# Reshaping an antibody against a lipoyl-binding domain

The starting design was an antibody Fv modelled against a lipoyl-binding domain-containing protein from Bacillaceae.

Target: MTKLELITQEWMSQEIVTSPLYGTIEEVLIGTNQRVDEWEPLFIIKNLNGTFQQITVGISGILSKLNVSKNDQITPGFVMAHIIPDK

Starting design: VH: QVQLVQSGGGLVQPGGSLRVSCAASGFTLSYREMDWVRQAPGKGFEWVGRSEYESGSYTTEYAASVRGRFTISRHTSEDLLYLELNTVKTEDTAVYFCARGLSSKRGDELTPGNLNIWGQGTMVTVSS VL: DIQMTQSPSSVSASVGDRVIITCRASQGISNFLAWYQQKPGRAPRLLIYDASKLKSGVPSRFSGRGSGTEFTLTINSLQPEDFATYYCQQYDSDPLTFGGGTKVEIK

Predicted complex (target, then binder):
Amino acid sequence: MTKLELITQEWMSQEIVTSPLYGTIEEVLIGTNQRVDEWEPLFIIKNLNGTFQQITVGISGILSKLNVSKNDQITPGFVMAHIIPDK
Amino acid sequence: QVQLVQSGGGLVQPGGSLRVSCAASGFTLSYREMDWVRQAPGKGFEWVGRSEYESGSYTTEYAASVRGRFTISRHTSEDLLYLELNTVKTEDTAVYFCARGLSSKRGDELTPGNLNIWGQGTMVTVSS
Amino acid sequence: DIQMTQSPSSVSASVGDRVIITCRASQGISNFLAWYQQKPGRAPRLLIYDASKLKSGVPSRFSGRGSGTEFTLTINSLQPEDFATYYCQQYDSDPLTFGGGTKVEIK
């Protein structure tokens, strides 16, 4: 299975999940205030060439803000979500 | 909260067929790794098989003991996972669990990992 | 297939005791090992993944160590709710395989 690892960025005591690529949100697999486990799939992205990739992160915590919905177009650097990480 | 709710099961004669079901609640089943694992009465666990999303489609893998007899399928719009047991044998008697898998990092790749959420189990008894 | 050997098969211990359970793999599995707790009539609960990482919500008295072929689960200061059977499981390669289990009984 091909899965895309995202490296989160710290912003004001939260981790920010940004898009690494151009594409369309095919599916949102996580909701606001839900627990995120390490390597849990958060999004499915349809790339411009029509291929699908999972977006995962290597942290655990609570998803505090969700900025995307299914069918949204995304570009590199777009902030898709915020996670309050576990200590 | 996130959970897996199982149904189906029961008594079946050797050579018969049975379907067990697993429903996702609080999350969507779509695109997630799902595994089936069984536990014979008073014994440990045996992995049965996996369904996962790979390169634009769902693929399945089976333990050798059940390959060709069992089928894993999904009704993704309903958040349902199925295990169809065909040509059953007495050694198939067990509690069957569905589980959601969580990836593990292997170098630059993510591969199937631990089973982090389990259904409550469904008993299948194969008896004459 | 990777064979997982657990020891001991059972242990009797008192509340407050330190319990150590070992798991050996028939070949190297790096850190791709999980520990589960199962109480009678219930589904397993994930405790430890990647050999040493504590699943969220699991008490810190549980810890895991090891890599390669030798792994341990330690329960520091055993509590009454820790009476259960514990299983290791490798996910280095298919088929996924489990240890035979260790039953922890409270004296």
């Amino acid at each position: 299975m091909t899965k895309l690892e995202l490296i989160t960025q710290e912003w004001m005591s939260q981790e920010i999940v940004t898009s690494p690529l151009y594409g369309t949100i095919e599916e949102v697999l996580i909701g606001t205030n839900q627990r995120v486990d390490e390597w849990e799939p958060l999004f499915i992205i349809k790339n411009l060439n029509g291929t699908f990739q999972q977006i995962t992160v290597g942290i655990s915590g609570i998803l505090s803000k969700l900025n995307v919905s299914k069918n949204d177009q995304i570009t590199p650097g777009f902030v898709m979500a915020h996670i309050i990480p576990d200590k | 909260q996130v959970q897996l709710v199982q149904s189906g099961g029961g008594l079946v004669q050797p050579g018969g067929s049975l379907r067990v079901s697993c429903a996702a609640s609080g999350f969507t089943l779509s695109y997630r790794e799902m595994d089936w694992v069984r536990q014979a009465p008073g014994k440990g666990f045996e992995w049965v098989g996996r369904s996962e999303y790979e390169s634009g489609s769902y693929t399945t893998e089976y333990a050798a003991s059940v390959r060709g007899r069992f089928t894993i399928s999904r009704h993704t719009s309903e958040d349902l996972l199925y295990l169809e047991l065909n040509t059953v044998k007495t050694e198939d008697t067990a509690v069957y669990f569905c589980a959601r898998g969580l990836s593990s990092k292997r170098g630059d790749e993510l591969t199937p990992g631990n089973l982090n959420i389990w259904g409550q189990g469904t008993m299948v008894t194969v008896s004459s | 297939d990777i064979q997982m050997t657990q020891s001991p098969s059972s242990v009797s211990a008192s509340v407050g005791d330190r319990v150590i359970i070992t798991c050996r793999a028939s070949q190297g599995i790096s850190n791709f090992l999980a520990w589960y707790q199962q109480k009678p009539g219930r589904a397993p609960r994930l405790l430890i993944y990647d050999a040493s990482k504590l699943k969220s919500g699991v008490p810190s008295r549980f810890s895991g160590r090891g890599s390669g072929t030798e792994f341990t689960l330690t329960i520091n200061s055993l509590q009454p709710e820790d009476f259960a059977t514990y299983y290791c499981q490798q996910y280095d390669s298919d088929p996924l395989t489990f240890g035979g289990g260790t039953k922890v009984e409270i004296k």

Every structure and binding outcome here was predicted by computation, not measured. Numbering runs sequentially along each chain. Antibody residues are marked HC (heavy chain) or LC (light chain), and unmarked residues are the target's.

The Fv sat on a largely acidic face. HC Arg32 and HC Arg100 formed salt bridges with Glu40, HC Lys105 with Glu5, LC Lys53 with Glu38, and LC Lys55 with Asp37. Around these pairs, HC Tyr31 lay across Glu27, Leu29 and Ile44, HC Leu102 leaned on Asp37 and Glu40, and HC Leu110 rested against Lys3 and Trp39.

## 1. HC 110 and LC 96

Swapping HC leucine 110 to phenylalanine and LC leucine 96 to tryptophan raised predicted affinity, making this design the current lead. The phenylalanine, in CDR-H3, kept Lys3 and Trp39 and also reached Thr56, as a broader, flatter side chain might. LC 96 had no lasting target contact before or after, so the phenylalanine seemed the likelier contributor, though neither swap was tested alone.

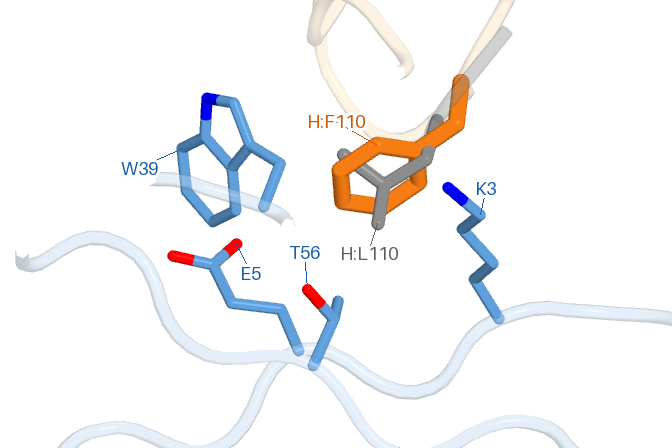
HC leucine 110 to phenylalanine, with the old side chain gray, the new one orange, and target Lys3, Trp39 and Thr56 blue. Here and below, any dashes link polar atoms that lie close in one sampled model; the discussion ignores those that don't recur across predictions.

## 2. HC 32 and LC 53

With HC arginine 32 to methionine and LC lysine 53 to asparagine, the design scored below the current lead. The arginine had paired with Glu40 and hydrogen-bonded to the Leu29 backbone, while the lysine had paired with Glu38. No reliable pose emerged, but neutral replacements cannot form those salt bridges, which plausibly explained the drop.

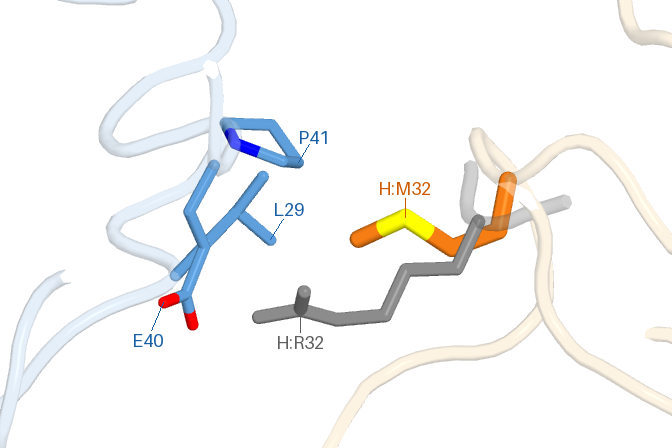
HC arginine 32 to methionine beside target Leu29, Glu40 and Pro41.

## 3. HC 28 and 31

HC threonine 28 to isoleucine and HC tyrosine 31 to tryptophan left predicted affinity about level. In CDR-H1, the isoleucine settled against Glu27 and Leu29. The tryptophan retained Met1, Glu27 and Ile44, adding Glu26, Phe52 and a backbone hydrogen bond with Gln54. The wider footprint brought no evident benefit, and neither swap was kept.

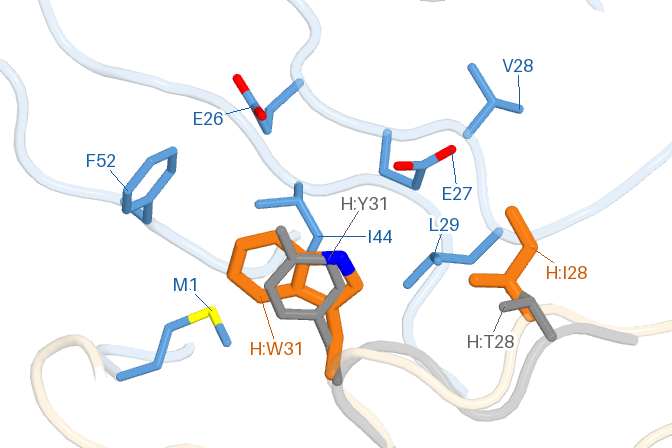
HC tyrosine 31 to tryptophan and threonine 28 to isoleucine near target Glu27, Leu29, Ile44 and Phe52.

## 4. HC 103 and 105, LC 49

HC serine 103 to phenylalanine, HC lysine 105 to arginine and LC tyrosine 49 to serine lowered predicted affinity. The original residues had made polar contacts with Lys3, Glu5 and Glu38, respectively. The new pose was uncertain. Arginine preserved the charge, but phenylalanine lacks a hydroxyl, and a serine at LC 49 may have been too short to reach Glu38.

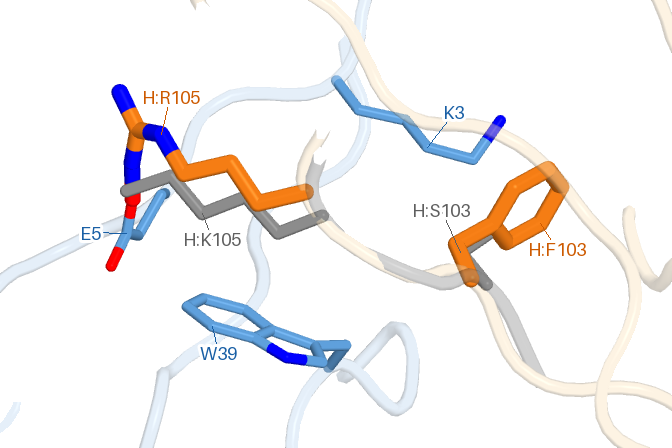
HC lysine 105 to arginine and serine 103 to phenylalanine with target Lys3, Glu5 and Trp39.

## 5. HC 102 and 110, LC 49

The design combining HC leucine 102 to arginine, HC phenylalanine 110 to isoleucine and LC tyrosine 49 to arginine scored below the current lead. Both arginines bridged to Glu38, and HC Arg102 also to Asp37. However, the isoleucine missed Thr56, HC Arg100 lost Glu40, and hydrogen bonds to Lys3 and Asp37 disappeared. The new charge pairs apparently did not repay those losses.

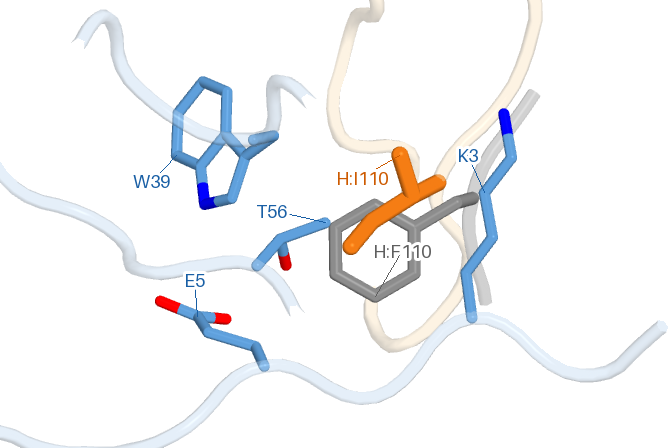
HC phenylalanine 110 to isoleucine near target Lys3, Trp39 and Thr56.

## 6. HC 54 and 57

After HC glutamate 54 to threonine and HC serine 57 to aspartate, predicted affinity was essentially unchanged, and the current lead stood. These CDR-H2 positions lay at the margin, which probably explained their tolerance: HC 54 only grazed Met1 in either form, and HC 57 never settled on the target.

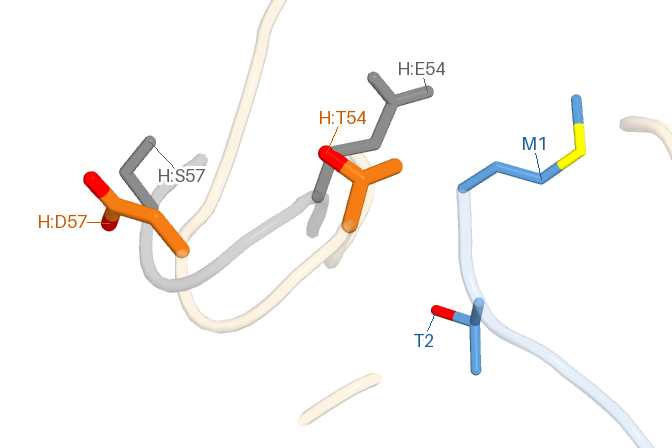
HC glutamate 54 to threonine and serine 57 to aspartate with target Met1 and Thr2.

## 7. HC 30, 31 and 116

HC serine 30 to threonine, HC tyrosine 31 to isoleucine and HC asparagine 116 to tyrosine sent predicted affinity sharply down. The swaps removed the ring covering Met1, Glu27 and Ile44 and the amide bonded to Asp37. A short, branched isoleucine may cover that patch poorly, but without a dependable pose the cause stayed open.

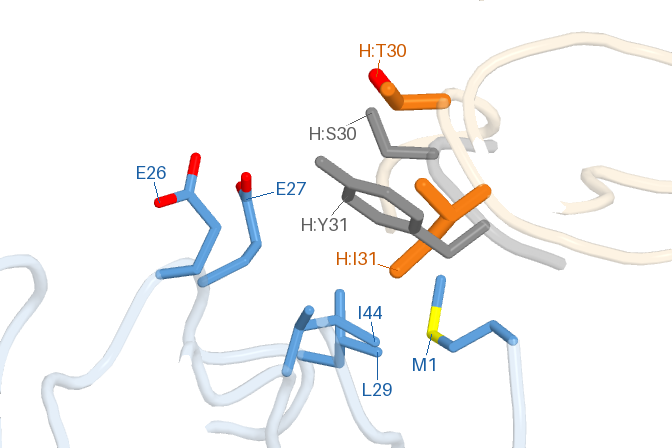
HC tyrosine 31 to isoleucine and serine 30 to threonine, overlaid on the earlier pose, near target Glu27, Leu29 and Ile44.

## 8. HC 33, 100 and 111

With HC glutamate 33 to tyrosine, HC arginine 100 to lysine and HC threonine 111 to isoleucine, predicted affinity rose greatly, and all three swaps joined the current lead. The lysine kept the Glu40 salt bridge, while the other two positions had no steady target contact before or after.

The differences appeared elsewhere. HC Tyr31 gained a hydrogen bond to Glu27, HC Arg32 to the Pro41 backbone, and HC Ser103 to the Trp39 backbone. LC Asp50 no longer sat close to the like-charged Glu38, although HC Asn116 lost its bond to Asp37 and LC Ser56 its packing against Arg35. The loops may have seated better, and removing a negative charge may have suited this acidic face, but no single swap could be credited.

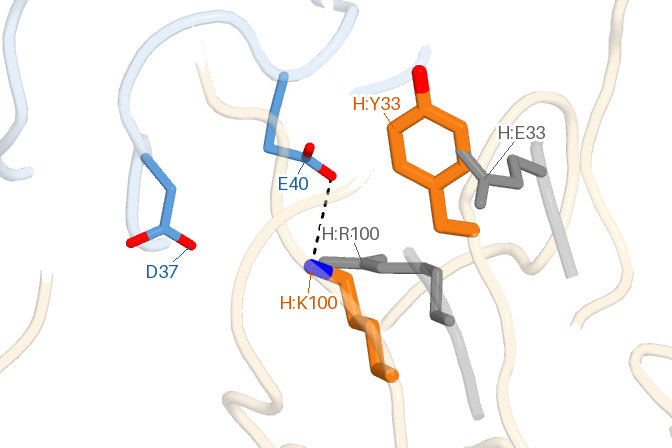
HC arginine 100 to lysine and glutamate 33 to tyrosine with target Asp37 and Glu40.

## 9. HC 102 and 105

HC leucine 102 to threonine plus HC lysine 105 to leucine scored far below the current lead. The new leucine still lay against Trp39 but could not pair with Glu5, and the smaller threonine left Asp37 and merely brushed Glu40. Hydrogen bonds from HC Arg32 to Pro41 and HC Ser103 to Glu40 also went. Both packing and polar losses probably contributed.

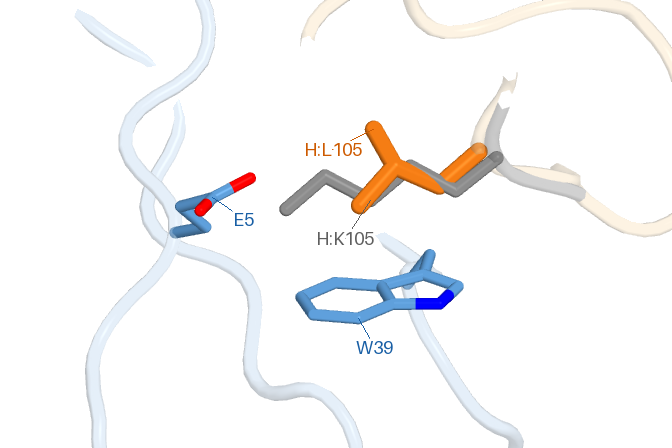
HC lysine 105 to leucine beside target Glu5 and Trp39.

## 10. HC 53 and 56

Changing HC tyrosine 53 to asparagine and HC glycine 56 to tyrosine cut predicted affinity steeply. The old tyrosine had rested on Met1, which the glycine scarcely reached. Such modest contacts hardly explained the fall, and the variant could not be placed confidently. Perhaps CDR-H2 needed glycine's backbone freedom.

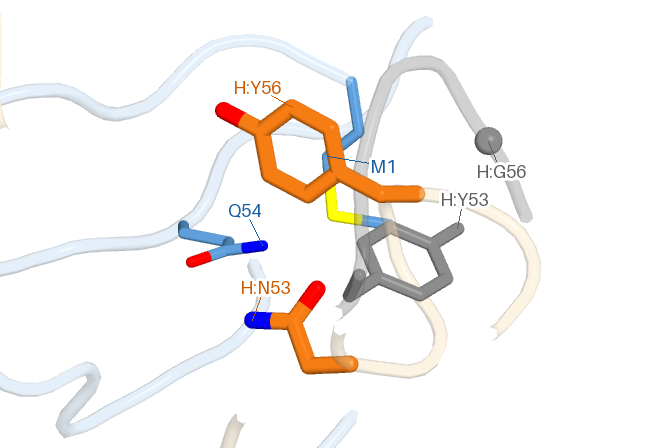
HC tyrosine 53 to asparagine and glycine 56 to tyrosine, superposed on the earlier pose, with target Met1 and Gln54.

## 11. HC 32, 56 and 105

HC arginine 32 to glutamine, HC glycine 56 to phenylalanine and HC lysine 105 to histidine brought a large fall in predicted affinity. No trustworthy pose resulted. Glutamine is neutral and histidine mostly so, making loss of the Glu40 and Glu5 salt bridges a reasonable suspect, alongside the bulk replacing glycine.

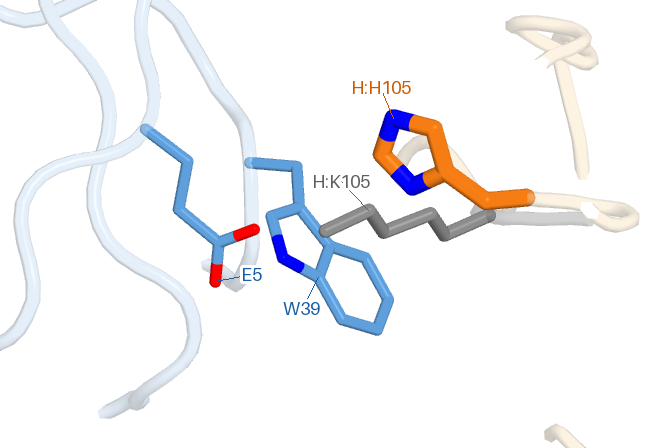
HC lysine 105 to histidine, overlaid on the earlier pose, beside target Glu5 and Trp39.

## 12. HC 102 and LC 56

Carrying HC leucine 102 to phenylalanine and LC serine 56 to glycine, this design scored far below the current lead. The ring added contact with Glu38, and HC Lys100 gained a salt bridge to Asp37. Against that, the glycine gave up the Arg35 hydrogen bond, HC Ser103 lost the Trp39 backbone, and LC Asp50 again approached Glu38. The larger residue may have shifted the fit.

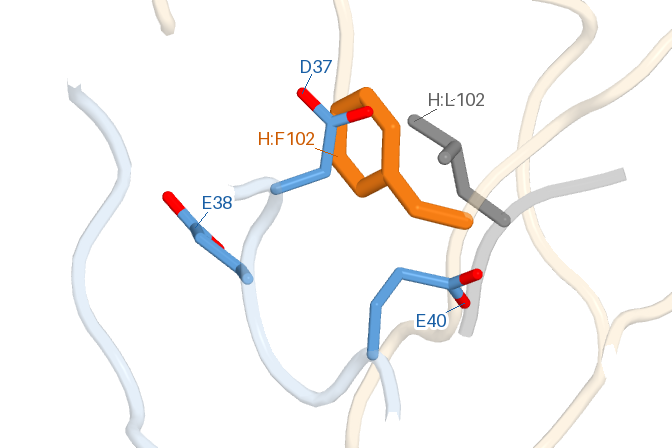
HC leucine 102 to phenylalanine among target Asp37, Glu38 and Glu40.

## 13. HC 31 and 32, LC 53

On swapping HC tyrosine 31 to leucine, HC arginine 32 to asparagine and LC lysine 53 to isoleucine, predicted affinity fell heavily. The pose was too uncertain to interpret, but the design lacked the tyrosine that had bonded to Glu27 and the charges that had met Glu40 and Glu38. Any of these could have mattered.

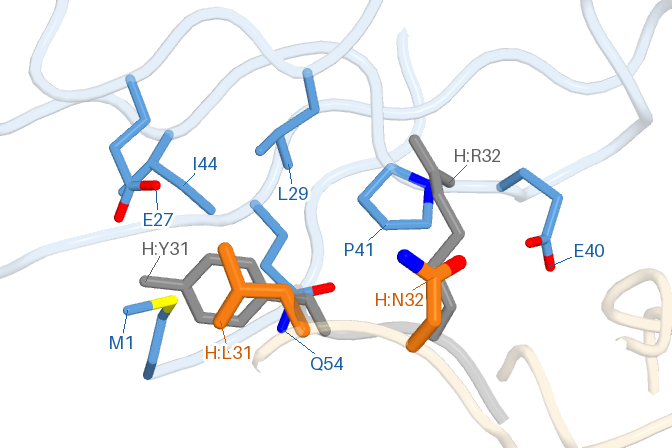
HC tyrosine 31 to leucine and arginine 32 to asparagine, placed on the earlier pose, near target Glu27, Leu29 and Glu40.

## 14. HC 102, 105 and 110

Together, HC leucine 102 to isoleucine, HC lysine 105 to isoleucine and HC phenylalanine 110 to arginine scored far below the current lead. With no convincing pose, the explanation was conjecture: Glu5 would lose its partner, and a positive charge would replace the ring against Trp39, close to the similarly charged Lys3.

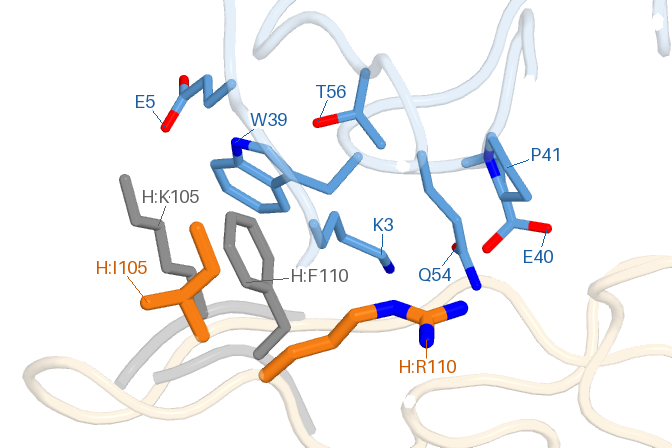
HC phenylalanine 110 to arginine and lysine 105 to isoleucine, superposed on the earlier pose, with target Lys3, Glu5 and Trp39.

## 15. HC 32 and 116

HC arginine 32 to leucine with HC asparagine 116 to tyrosine greatly reduced predicted affinity. The leucine touched Pro41 but offered neither the Glu40 salt bridge nor hydrogen bonds to the Leu29 and Pro41 backbone. Neighbouring bonds to Glu27 and Trp39 also vanished. The tyrosine's new packing against Asp37 was apparently poor compensation for that network.

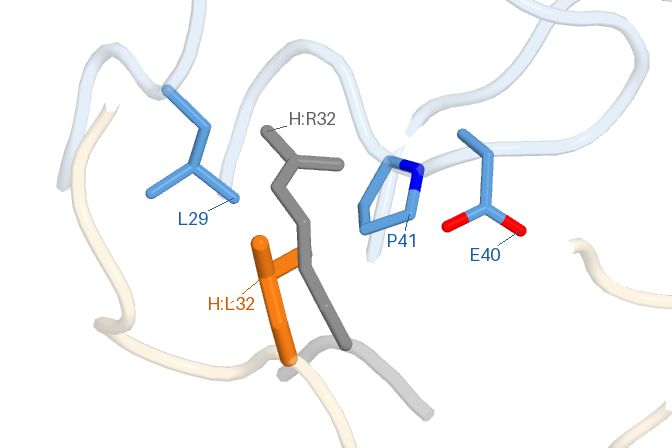
HC arginine 32 to leucine beside target Leu29, Glu40 and Pro41.

## 16. HC 103 and 110

After HC serine 103 to asparagine and HC phenylalanine 110 to leucine, predicted affinity fell. The asparagine held on to Trp39 but lost serine's hydrogen bonds with Lys3 and Glu40, suggesting that a compact hydroxyl fitted better. The leucine, a return to the starting residue, kept Trp39 but no longer reached Lys3.

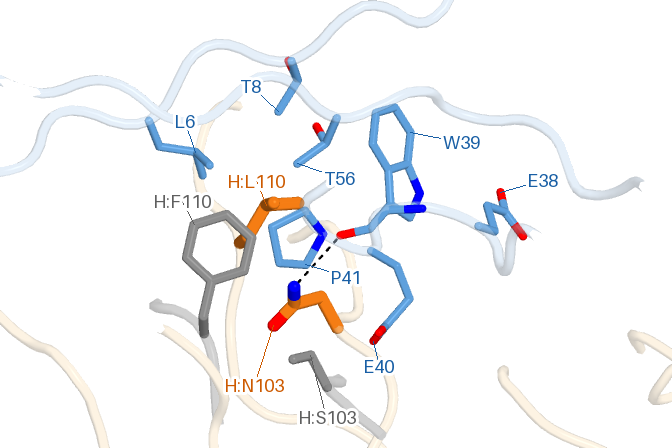
HC serine 103 to asparagine and phenylalanine 110 to leucine near target Trp39, Glu40 and Thr56.

## 17. HC 102 and 104

The design with HC leucine 102 to phenylalanine and HC serine 104 to valine scored far below the current lead. The contacts did not explain it: phenylalanine met Asp37 and Glu40 as leucine had, and valine, like serine, only skimmed Trp39.

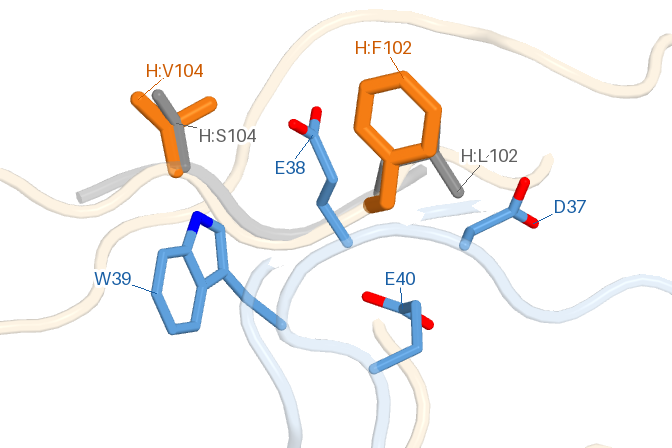
HC leucine 102 to phenylalanine and serine 104 to valine with target Asp37, Trp39 and Glu40.

## What this target wants

Design 8 was the best overall, scoring far above the start with a moderately confident predicted interface. It carried HC Phe110 and LC Trp96 from design 1, plus HC Tyr33, HC Lys100 and HC Ile111.

Final design: VH: QVQLVQSGGGLVQPGGSLRVSCAASGFTLSYRYMDWVRQAPGKGFEWVGRSEYESGSYTTEYAASVRGRFTISRHTSEDLLYLELNTVKTEDTAVYFCAKGLSSKRGDEFIPGNLNIWGQGTMVTVSS VL: DIQMTQSPSSVSASVGDRVIITCRASQGISNFLAWYQQKPGRAPRLLIYDASKLKSGVPSRFSGRGSGTEFTLTINSLQPEDFATYYCQQYDSDPWTFGGGTKVEIK

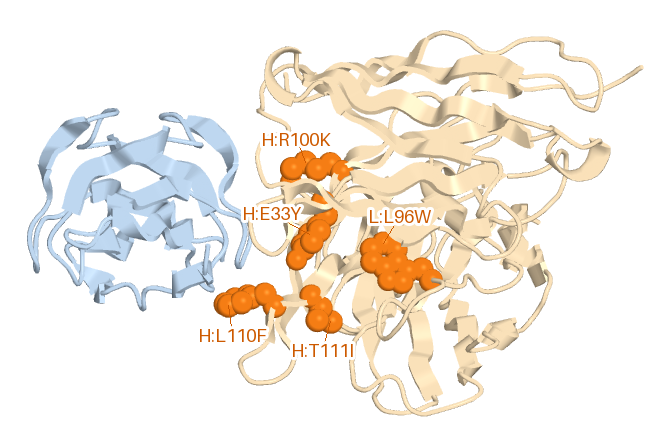
The final complex, with the target pale blue, the antibody pale orange and side chains differing from the start as orange spheres.

The predictions favored precisely placed positive charges: HC Arg32 and HC Lys100 at Glu40, HC Lys105 at Glu5, and LC Lys53 at Glu38. They favored an aromatic ring at HC 31, either tyrosine or tryptophan, over Glu27 and Ile44, and phenylalanine at HC 110 against Lys3 and Trp39. Along the loop from Asp37 to Glu40, they preferred leucine at HC 102 and a small, hydrogen-bonding serine at HC 103.

Because swaps always came in groups, each preference remains an inference. Still, the predictions argued against neutralizing those charges, resizing HC 102 or HC 103, putting a ring in place of HC Gly56, or adding salt bridges at the expense of the existing hydrogen-bond network.